# Side-chain replacements in an antibody Fv against a GRF-type domain-containing protein

Our target was a GRF-type domain-containing protein from Asteraceae: MYIPRICKCGLPTVLRTSWTATNPGRRFHCCSKPEQDSCGFNGFYDPPMCPRSVQIIPGLLRNINQVQEVATNNEKELQRSRIFYYSVGWCLECISC

We started from this Fv, its heavy chain (HC) and light chain (LC) each numbered sequentially: VH: EVQLVQSGAEVKKPGSSVKVSCKASGYNFDPSDIHWVRQAPGQGLEWIGEIDTITGTAKYNQKFKDRATLTVDKSTSTAYMELSSLRSEDTAVYYCARSYSIDYNGYLDVWGQGTLVTVSS VL: DIQMTQSPSSVSASVGDRVTITCKASQSIGNELAWYQQKPGKSPKLLIYKAGNRASGVPSRFSDSGSGTDFTLTISSLQPEDFATYFCQQYYDTVFTFGGGTKVEIK

Modelled complex:
Amino acid sequence: MYIPRICKCGLPTVLRTSWTATNPGRRFHCCSKPEQDSCGFNGFYDPPMCPRSVQIIPGLLRNINQVQEVATNNEKELQRSRIFYYSVGWCLECISC
Amino acid sequence: EVQLVQSGAEVKKPGSSVKVSCKASGYNFDPSDIHWVRQAPGQGLEWIGEIDTITGTAKYNQKFKDRATLTVDKSTSTAYMELSSLRSEDTAVYYCARSYSIDYNGYLDVWGQGTLVTVSS
Amino acid sequence: DIQMTQSPSSVSASVGDRVTITCKASQSIGNELAWYQQKPGKSPKLLIYKAGNRASGVPSRFSDSGSGTDFTLTISSLQPEDFATYFCQQYYDTVFTFGGGTKVEIK
Repeated sequence: MYIPRICKCGLPTVLRTSWTATNPGRRFHCCSKPEQDSCGFNGFYDPPMCPRSVQIIPGLLRNINQVQEVATNNEKELQRSRIFYYSVGWCLECISC
Repeated sequence: EVQLVQSGAEVKKPGSSVKVSCKASGYNFDPSDIHWVRQAPGQGLEWIGEIDTITGTAKYNQKFKDRATLTVDKSTSTAYMELSSLRSEDTAVYYCARSYSIDYNGYLDVWGQGTLVTVSS
Repeated sequence: DIQMTQSPSSVSASVGDRVTITCKASQSIGNELAWYQQKPGKSPKLLIYKAGNRASGVPSRFSDSGSGTDFTLTISSLQPEDFATYFCQQYYDTVFTFGGGTKVEIK
């Protein structure tokens, strides 16, 4: 269970994930306000990254993004296939009448 | 309004050093990378390196690692780039730019106005 | 380093024209490509990231396509404010590299 800190604005902090080149995946407390009103960074939640994790996490994120792109494209192809089959179905109904 | 405001133009002699500042305005630093990119007159863009705005940990393009030093001052939300042993081919506009990471992204969503550094004898 | 080759180096076009700019990577970069617009005397401005995602406030006439090594930026109907230089950038590698740029000029 996440236990927030109290930000200097008086609101409880929220948990966010850093994706900087040297702290990928490291969670931190931050102000819950929108960026323009935010008090910003309020301390790390997770301990310092080990050097090996810094090396491999960006590559893992690239692999995840590529898999998500393939899944999105497959869903688009399924959508086109459904539209095609419905269109052919309507044409066959018209012809048979 | 989120902005990066850079220090003014500099004229330098060969062999000297330059230090360019980049102050964040309209937001406090949160974990992000500040990148430094230069553009020689009439030329394309060249990446120098990046620095974590909270930890001050930097990565450098190998071409620059012996001459460039990236630092941050969290208390003033200001990043710095120092380039030593200047040569005439270092004459360029130097930009700072922010990478605001939501999914480990290296694209640069906010750019400073640029700082012209002229190296001439 | 991953080399980014842009073409053409310049294009002359009229308002309302469709403009296509290409960017080719020396190796696969997946979808980790960004496009920037730079007007004379100004800093670059982010247009598109992750191949197909427009930055906030960028008009819908800007689009891109491609993945892997071959990418295109398309301006569907050129406007007066679109005359500028356009750069691609890969952020797949630890060393970021940019294309040589494409200058879009008034015909």

Every structure and effect that follows was predicted by a structural model, and although plausible, none was verified by experiment.

## 1. HC position 101

The first candidate changed S to R at HC position 101, and it ranked higher than the starting design. The serine, in CDR-H3, had only grazed target T17 and W19, whereas the arginine lay against W19. Elsewhere, HC P31 picked up target F44, and HC D52 lost a hydrogen bond to target T22. The longer side chain probably helped by covering aromatic surface that serine could hardly reach. This candidate became the parent, our best design so far.

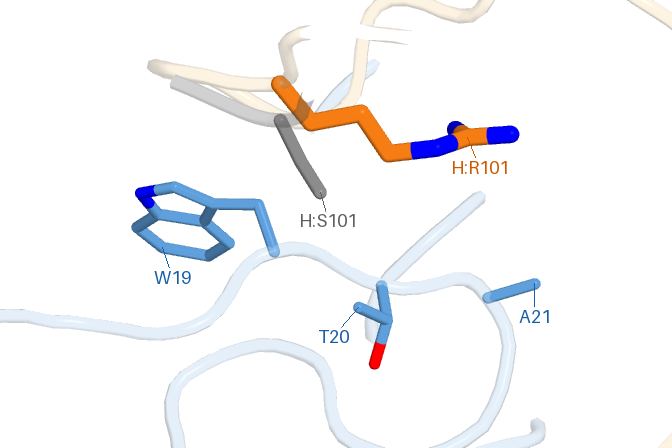
S to R at HC position 101, with the old side chain in gray, the new one in orange, and target W19, T20 and A21 in blue. The close-ups each come from a single predicted structure, whose polar contacts are dashed; the text counts only contacts that most of the models share.

## 2. HC positions 31 and 106

Next came two replacements together, P to L at HC position 31 and G to K at HC position 106. The calculation favored the pair.

The proline had rested on target S18, F28, F41 and F44; the leucine settled on F28 and G40. The glycine had made no lasting contact, but the lysine lay along target W19 and donated a hydrogen bond to its backbone. The whole pose shifted, too. HC D30 met target G40 and F41, HC E50 took over from HC D33 in bonding to the target A21 backbone, and HC I102 lost its backbone bond to W19. We cannot divide the credit between the replacements, and both were carried forward.

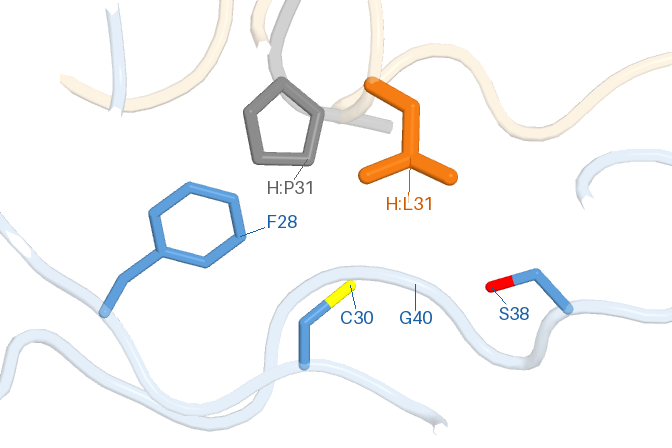
P to L at HC position 31, with the old binder laid onto the new pose, beside target F28, C30, S38 and G40.

## 3. HC position 98

Changing R to E at HC position 98 was expected to reduce affinity. The arginine had formed a salt bridge with target E35, while the glutamate found no stable partner, and HC K106 also stopped packing against target W19. The likely lesson is electrostatic: an acidic target residue had lost its positive counterpart. We kept the parent.

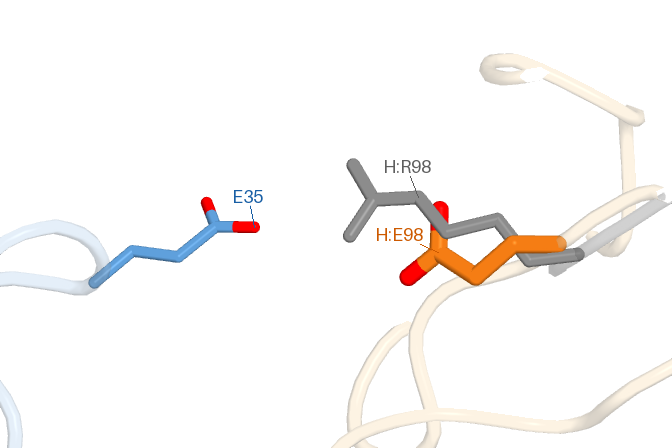
R to E at HC position 98, with target E35.

## 4. HC position 101

This candidate went from R to S at HC position 101, restoring the original residue, and it ranked far lower. Consider what the arginine was doing in the shifted pose. It hydrogen-bonded to target S18, lay against S18, T20 and F28, and paired backbone to backbone with W19. With serine, the model could not place the binder confidently at all. The new arrangement had apparently come to depend on this arginine, which stayed.

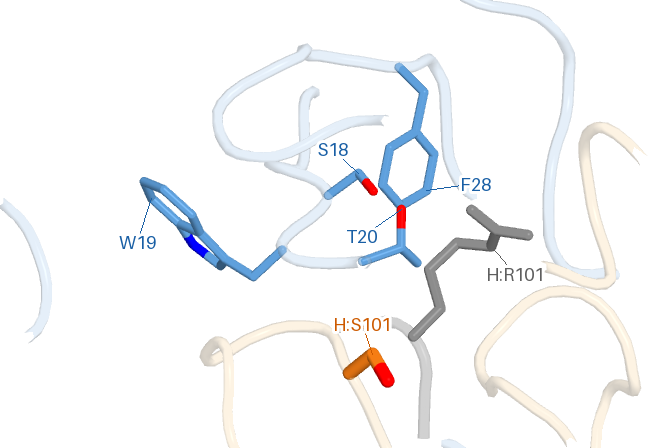
R to S at HC position 101, among target S18, W19, T20 and F28.

## 5. HC position 102 and LC position 93

Here I to Y at HC position 102 came with D to Q at LC position 93, a combination the calculation disfavored. The isoleucine had touched both target R16 and F28, but the tyrosine kept only R16. HC L31 lost F28 as well, although HC Y100 gained a hydrogen bond to target E35. Either LC residue merely brushed target R62. Poorer coverage of F28 is therefore a reasonable suspect, though the replacements were not separated. Neither was kept.

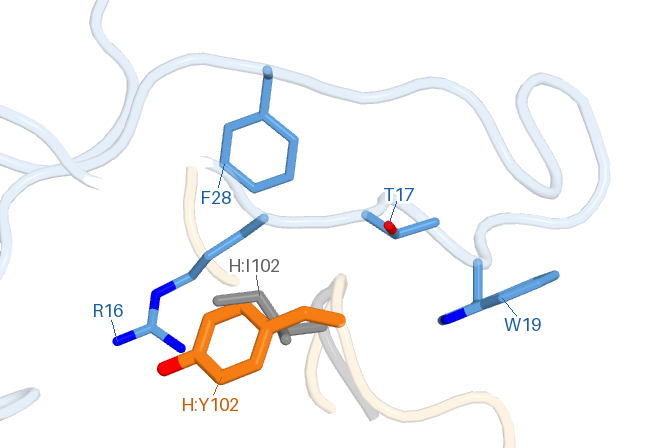
I to Y at HC position 102, near target R16, T17, W19 and F28.

## 6. HC position 103

With D to L at HC position 103, the candidate ranked lower than the parent and was dropped. Both side chains sat at the very edge of target W19, and the only contact lost was the packing of HC K106 against that tryptophan. The contacts do little to explain this result.

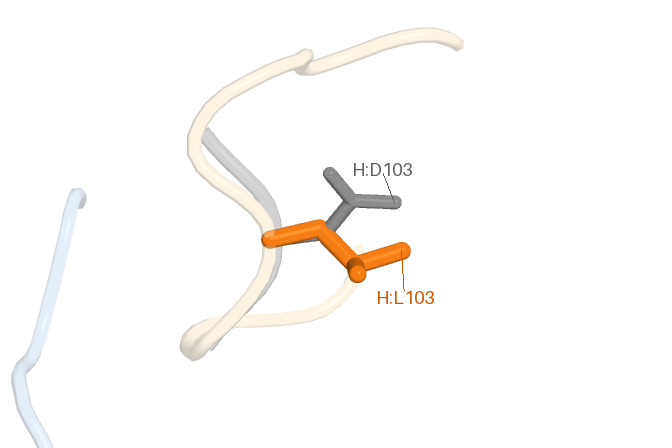
D to L at HC position 103, with no target residue close enough to be drawn.

## 7. HC positions 52 and 104

Now take D to Y at HC position 52 together with Y to W at HC position 104. This pair was strongly disfavored. In the parent, the aspartate had hydrogen-bonded to target T20 and N23, and the tyrosine had leaned on target W19 and L61. The candidate gave no reliable pose, so we had no new contacts to inspect. A bulky ring may have disrupted the small polar site, or tryptophan may have fitted poorly at position 104. The parent stood.

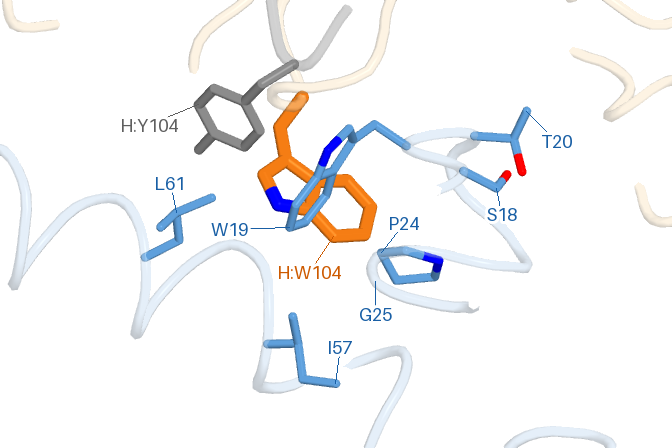
Y to W at HC position 104, with the variant laid onto the earlier pose, among target residues including W19, I57 and L61.

## 8. HC position 106 and LC position 28

Combining K to L at HC position 106 with S to H at LC position 28 was expected to reduce affinity sharply. Leucine still lay against target W19 but, lacking an amino group, could not make lysine's hydrogen bond to the backbone. HC E50 also let go of target A21, and HC T55 lost its bond to target N23; new contacts with target E35 and T22 did not compensate. LC position 28 hardly reached target Q66 before or after, so suspicion falls mainly on losing the lysine. Both replacements were discarded.

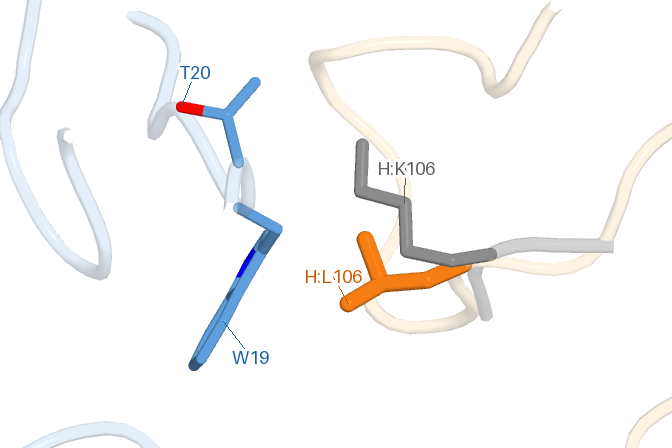
K to L at HC position 106, beside target W19 and T20.

## 9. HC positions 33 and 104

The next candidate carried D to E at HC position 33 and Y to P at HC position 104, and it was expected to enhance affinity. Glutamate kept the aspartate's contact with target T20 and added a hydrogen bond to the A21 backbone, a bond that HC E50 gave up. Proline covered target W19 and L61, as tyrosine had. Meanwhile HC Y100 gained a hydrogen bond to target E35, and HC K106 lost its packing against W19 while keeping its backbone bond.

Glutamate's extra reach may have helped, or proline may have steadied the loop. Both went into the new parent.

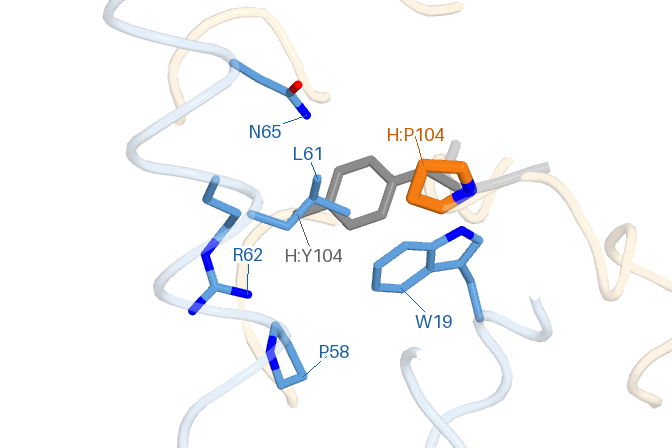
Y to P at HC position 104, with target W19, P58, L61, R62 and N65.

## 10. HC position 102

After I to D at HC position 102, the ranking was about the same. The isoleucine had lain against target R16 and F28; the aspartate made a salt bridge with R16 and still touched F28. HC L31 gained target C30 and F41, while HC Y100 lost its bond to target E35. A new salt bridge need not be a net gain, perhaps because charged groups must shed water to form it. The parent kept its isoleucine.

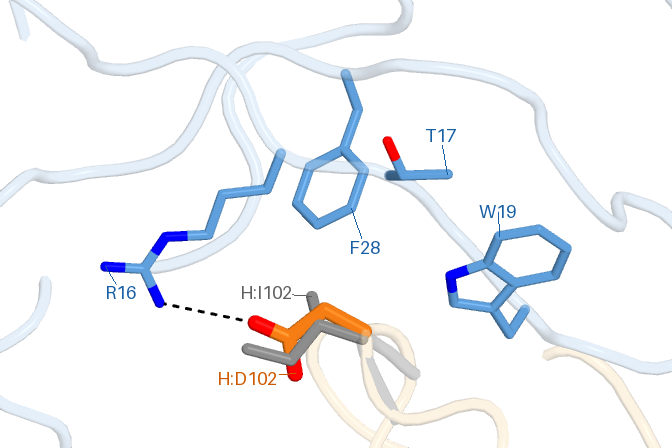
I to D at HC position 102, near target R16, T17, W19 and F28.

## 11. HC position 104

Going from P to R at HC position 104 left the expected affinity essentially unchanged. Arginine reached target W19 and L61 just as proline did, presumably through its hydrocarbon stem. HC K106 gained contact with target T20, and LC Y92 lost its backbone bond to target R62. Quite different side chains could evidently cover this patch, and the proline remained.

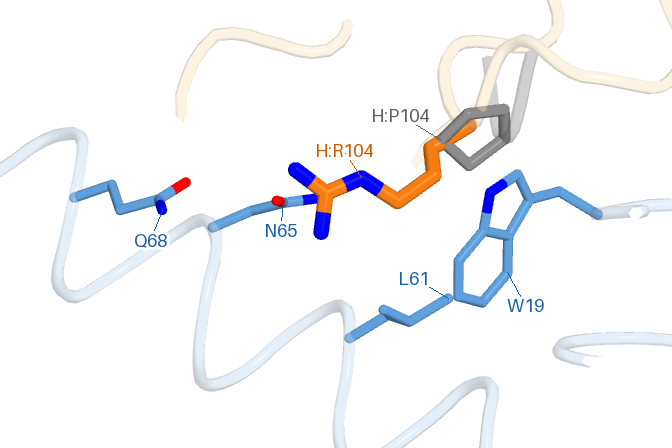
P to R at HC position 104, with target W19, L61, N65 and Q68.

## 12. HC position 55

The replacement of T to S at HC position 55 was disfavored by the calculation. Threonine had done two jobs, hydrogen-bonding to target N23 and resting against target F44. Serine kept the bond and even added one to target T22, but it lost F44. That suggests threonine's methyl group was worth more than another polar contact, and threonine stayed.

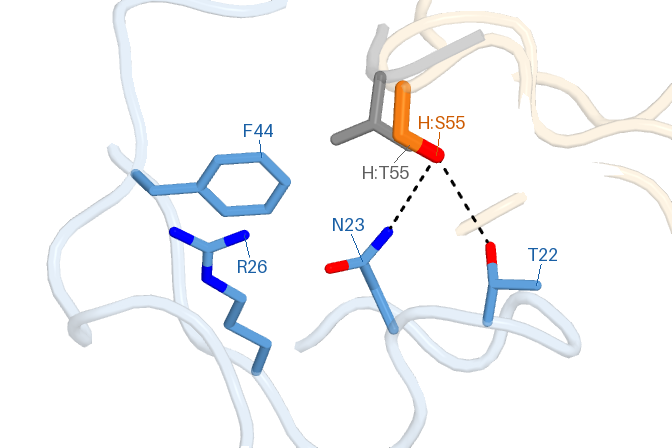
T to S at HC position 55, among target T22, N23, R26 and F44.

## 13. HC positions 100 and 102

This candidate paired Y to D at HC position 100 with I to Y at HC position 102, and it ranked far below the parent. HC Y100 had both touched and hydrogen-bonded to target E35. The aspartate held no steady contact, plausibly because the two acids repelled each other. At position 102, tyrosine kept target R16 and F28 and added C30, but HC L31 lost F28, as in candidate 5. Either replacement could have contributed, and neither was retained.

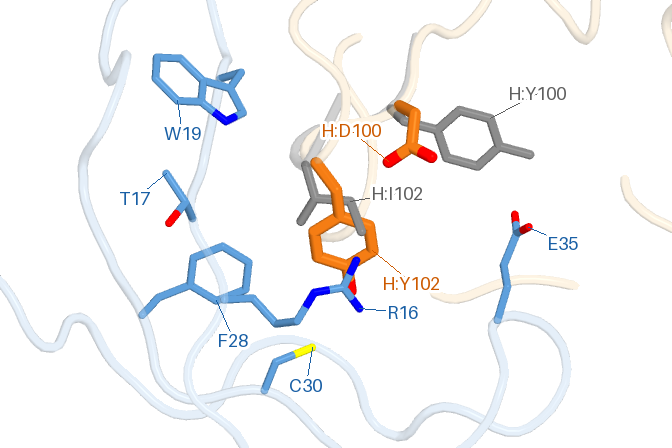
I to Y at HC position 102 and Y to D at HC position 100, with target residues including R16, F28, C30 and E35.

## 14. LC position 31

The calculation was indifferent to N to F at LC position 31. The asparagine had scarcely reached target E69 in the parent, whereas the phenylalanine lay against E69 and T72. LC E32 and LC S67 also gained contacts nearby. However, HC P104 lost target L61, and LC Y92 lost its backbone bond to target R62. The gains and losses may simply have cancelled, and the parent was unchanged.

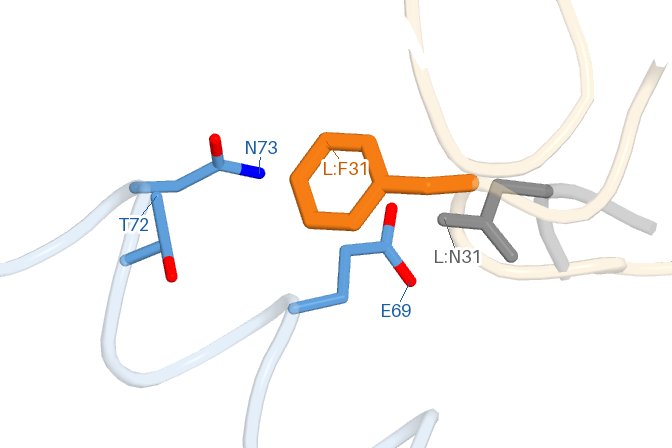
N to F at LC position 31, beside target E69, T72 and N73.

## 15. HC position 102 and LC position 92

With I to D at HC position 102 and Y to F at LC position 92, the candidate ranked about level with the parent. Aspartate again formed a salt bridge with target R16 and kept F28, and HC Y100 again lost its bond to target E35. The phenylalanine preserved tyrosine's packing and backbone hydrogen bond with target R62, so the hydroxyl seemed dispensable. Neither replacement was carried forward.

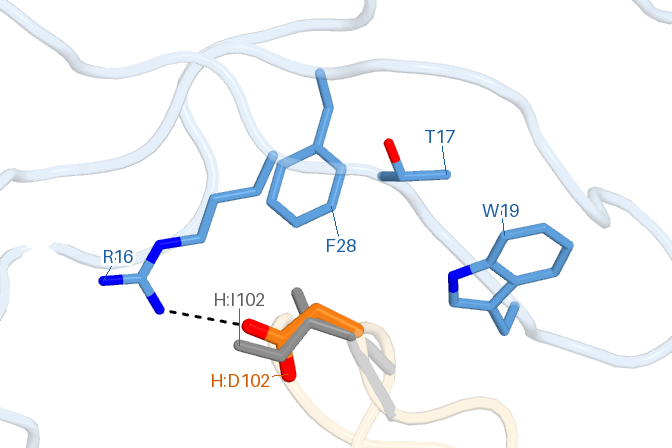
I to D at HC position 102, with target R16, T17, W19 and F28.

## 16. HC positions 104 and 106

Together, P to R at HC position 104 and K to G at HC position 106 were expected to reduce affinity greatly. The arginine kept target W19 but traded L61 for R62, bringing two positive charges close. Glycine lost the lysine's bond to the W19 backbone. The bonds from HC E33 to target A21 and from HC T55 to target N23 also disappeared, while LC gained polar contacts with target R62 and E69.

Since the arginine alone had been neutral, removing the lysine was the likely cause, possibly compounded by charge repulsion. We kept the parent.

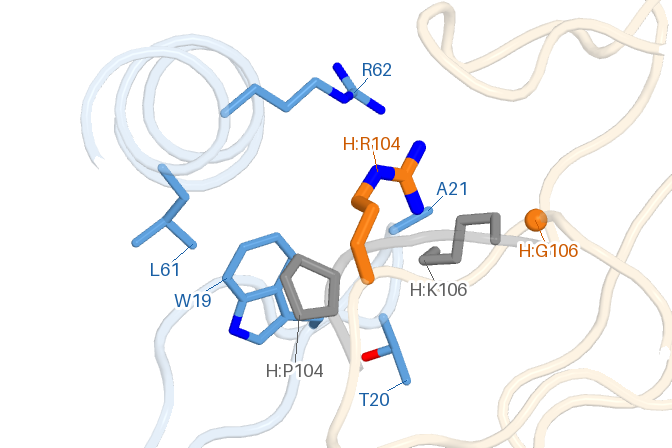
P to R at HC position 104 and K to G at HC position 106, with target W19, T20, A21, L61 and R62.

## The resulting design and what this target wants

The best design overall was candidate 9, which ranked far higher than the start and had a confidently predicted interface: VH: EVQLVQSGAEVKKPGSSVKVSCKASGYNFDLSEIHWVRQAPGQGLEWIGEIDTITGTAKYNQKFKDRATLTVDKSTSTAYMELSSLRSEDTAVYYCARSYRIDPNKYLDVWGQGTLVTVSS VL: DIQMTQSPSSVSASVGDRVTITCKASQSIGNELAWYQQKPGKSPKLLIYKAGNRASGVPSRFSDSGSGTDFTLTISSLQPEDFATYFCQQYYDTVFTFGGGTKVEIK

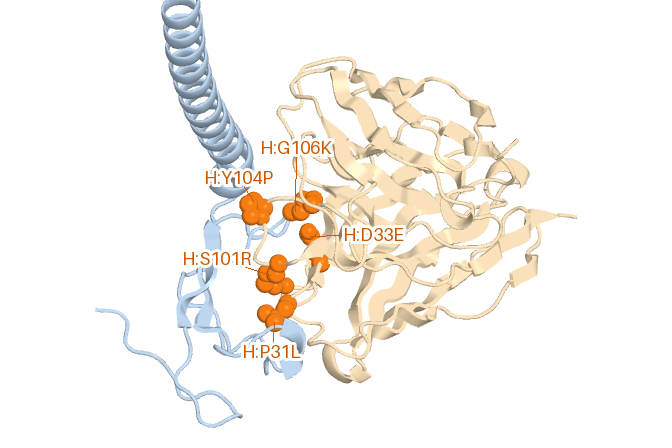
The whole final complex, with the target in pale blue, the binder in pale orange, and side chains that differ from the start as orange spheres.

Its replacements were all in HC: P to L at position 31, D to E at 33, S to R at 101, Y to P at 104, and G to K at 106.

So what should you take away? Above all, the predictions favored a close grip on target S18 through N23 and on nearby F28. That meant arginine at HC 101, which both packed and hydrogen-bonded, and lysine at HC 106 to reach the W19 backbone. Around them, the predictions favored arginine at HC 98 opposite target E35, threonine at HC 55 between target N23 and F44, and, on evidence from paired replacements, aspartate at HC 52 and tyrosine at HC 100. HC L31, E33 and P104 were likewise favored only as members of pairs.

There was room for aspartate at HC 102, arginine at HC 104 provided HC K106 remained, and phenylalanine at LC 31 or 92, though none brought a predicted gain. The calculation disfavored designs with acids facing target E35, serine at HC 55 or 101, tyrosine at HC 102, leucine at HC 103, leucine or glycine at HC 106, or larger aromatic side chains at HC 52 and 104 together.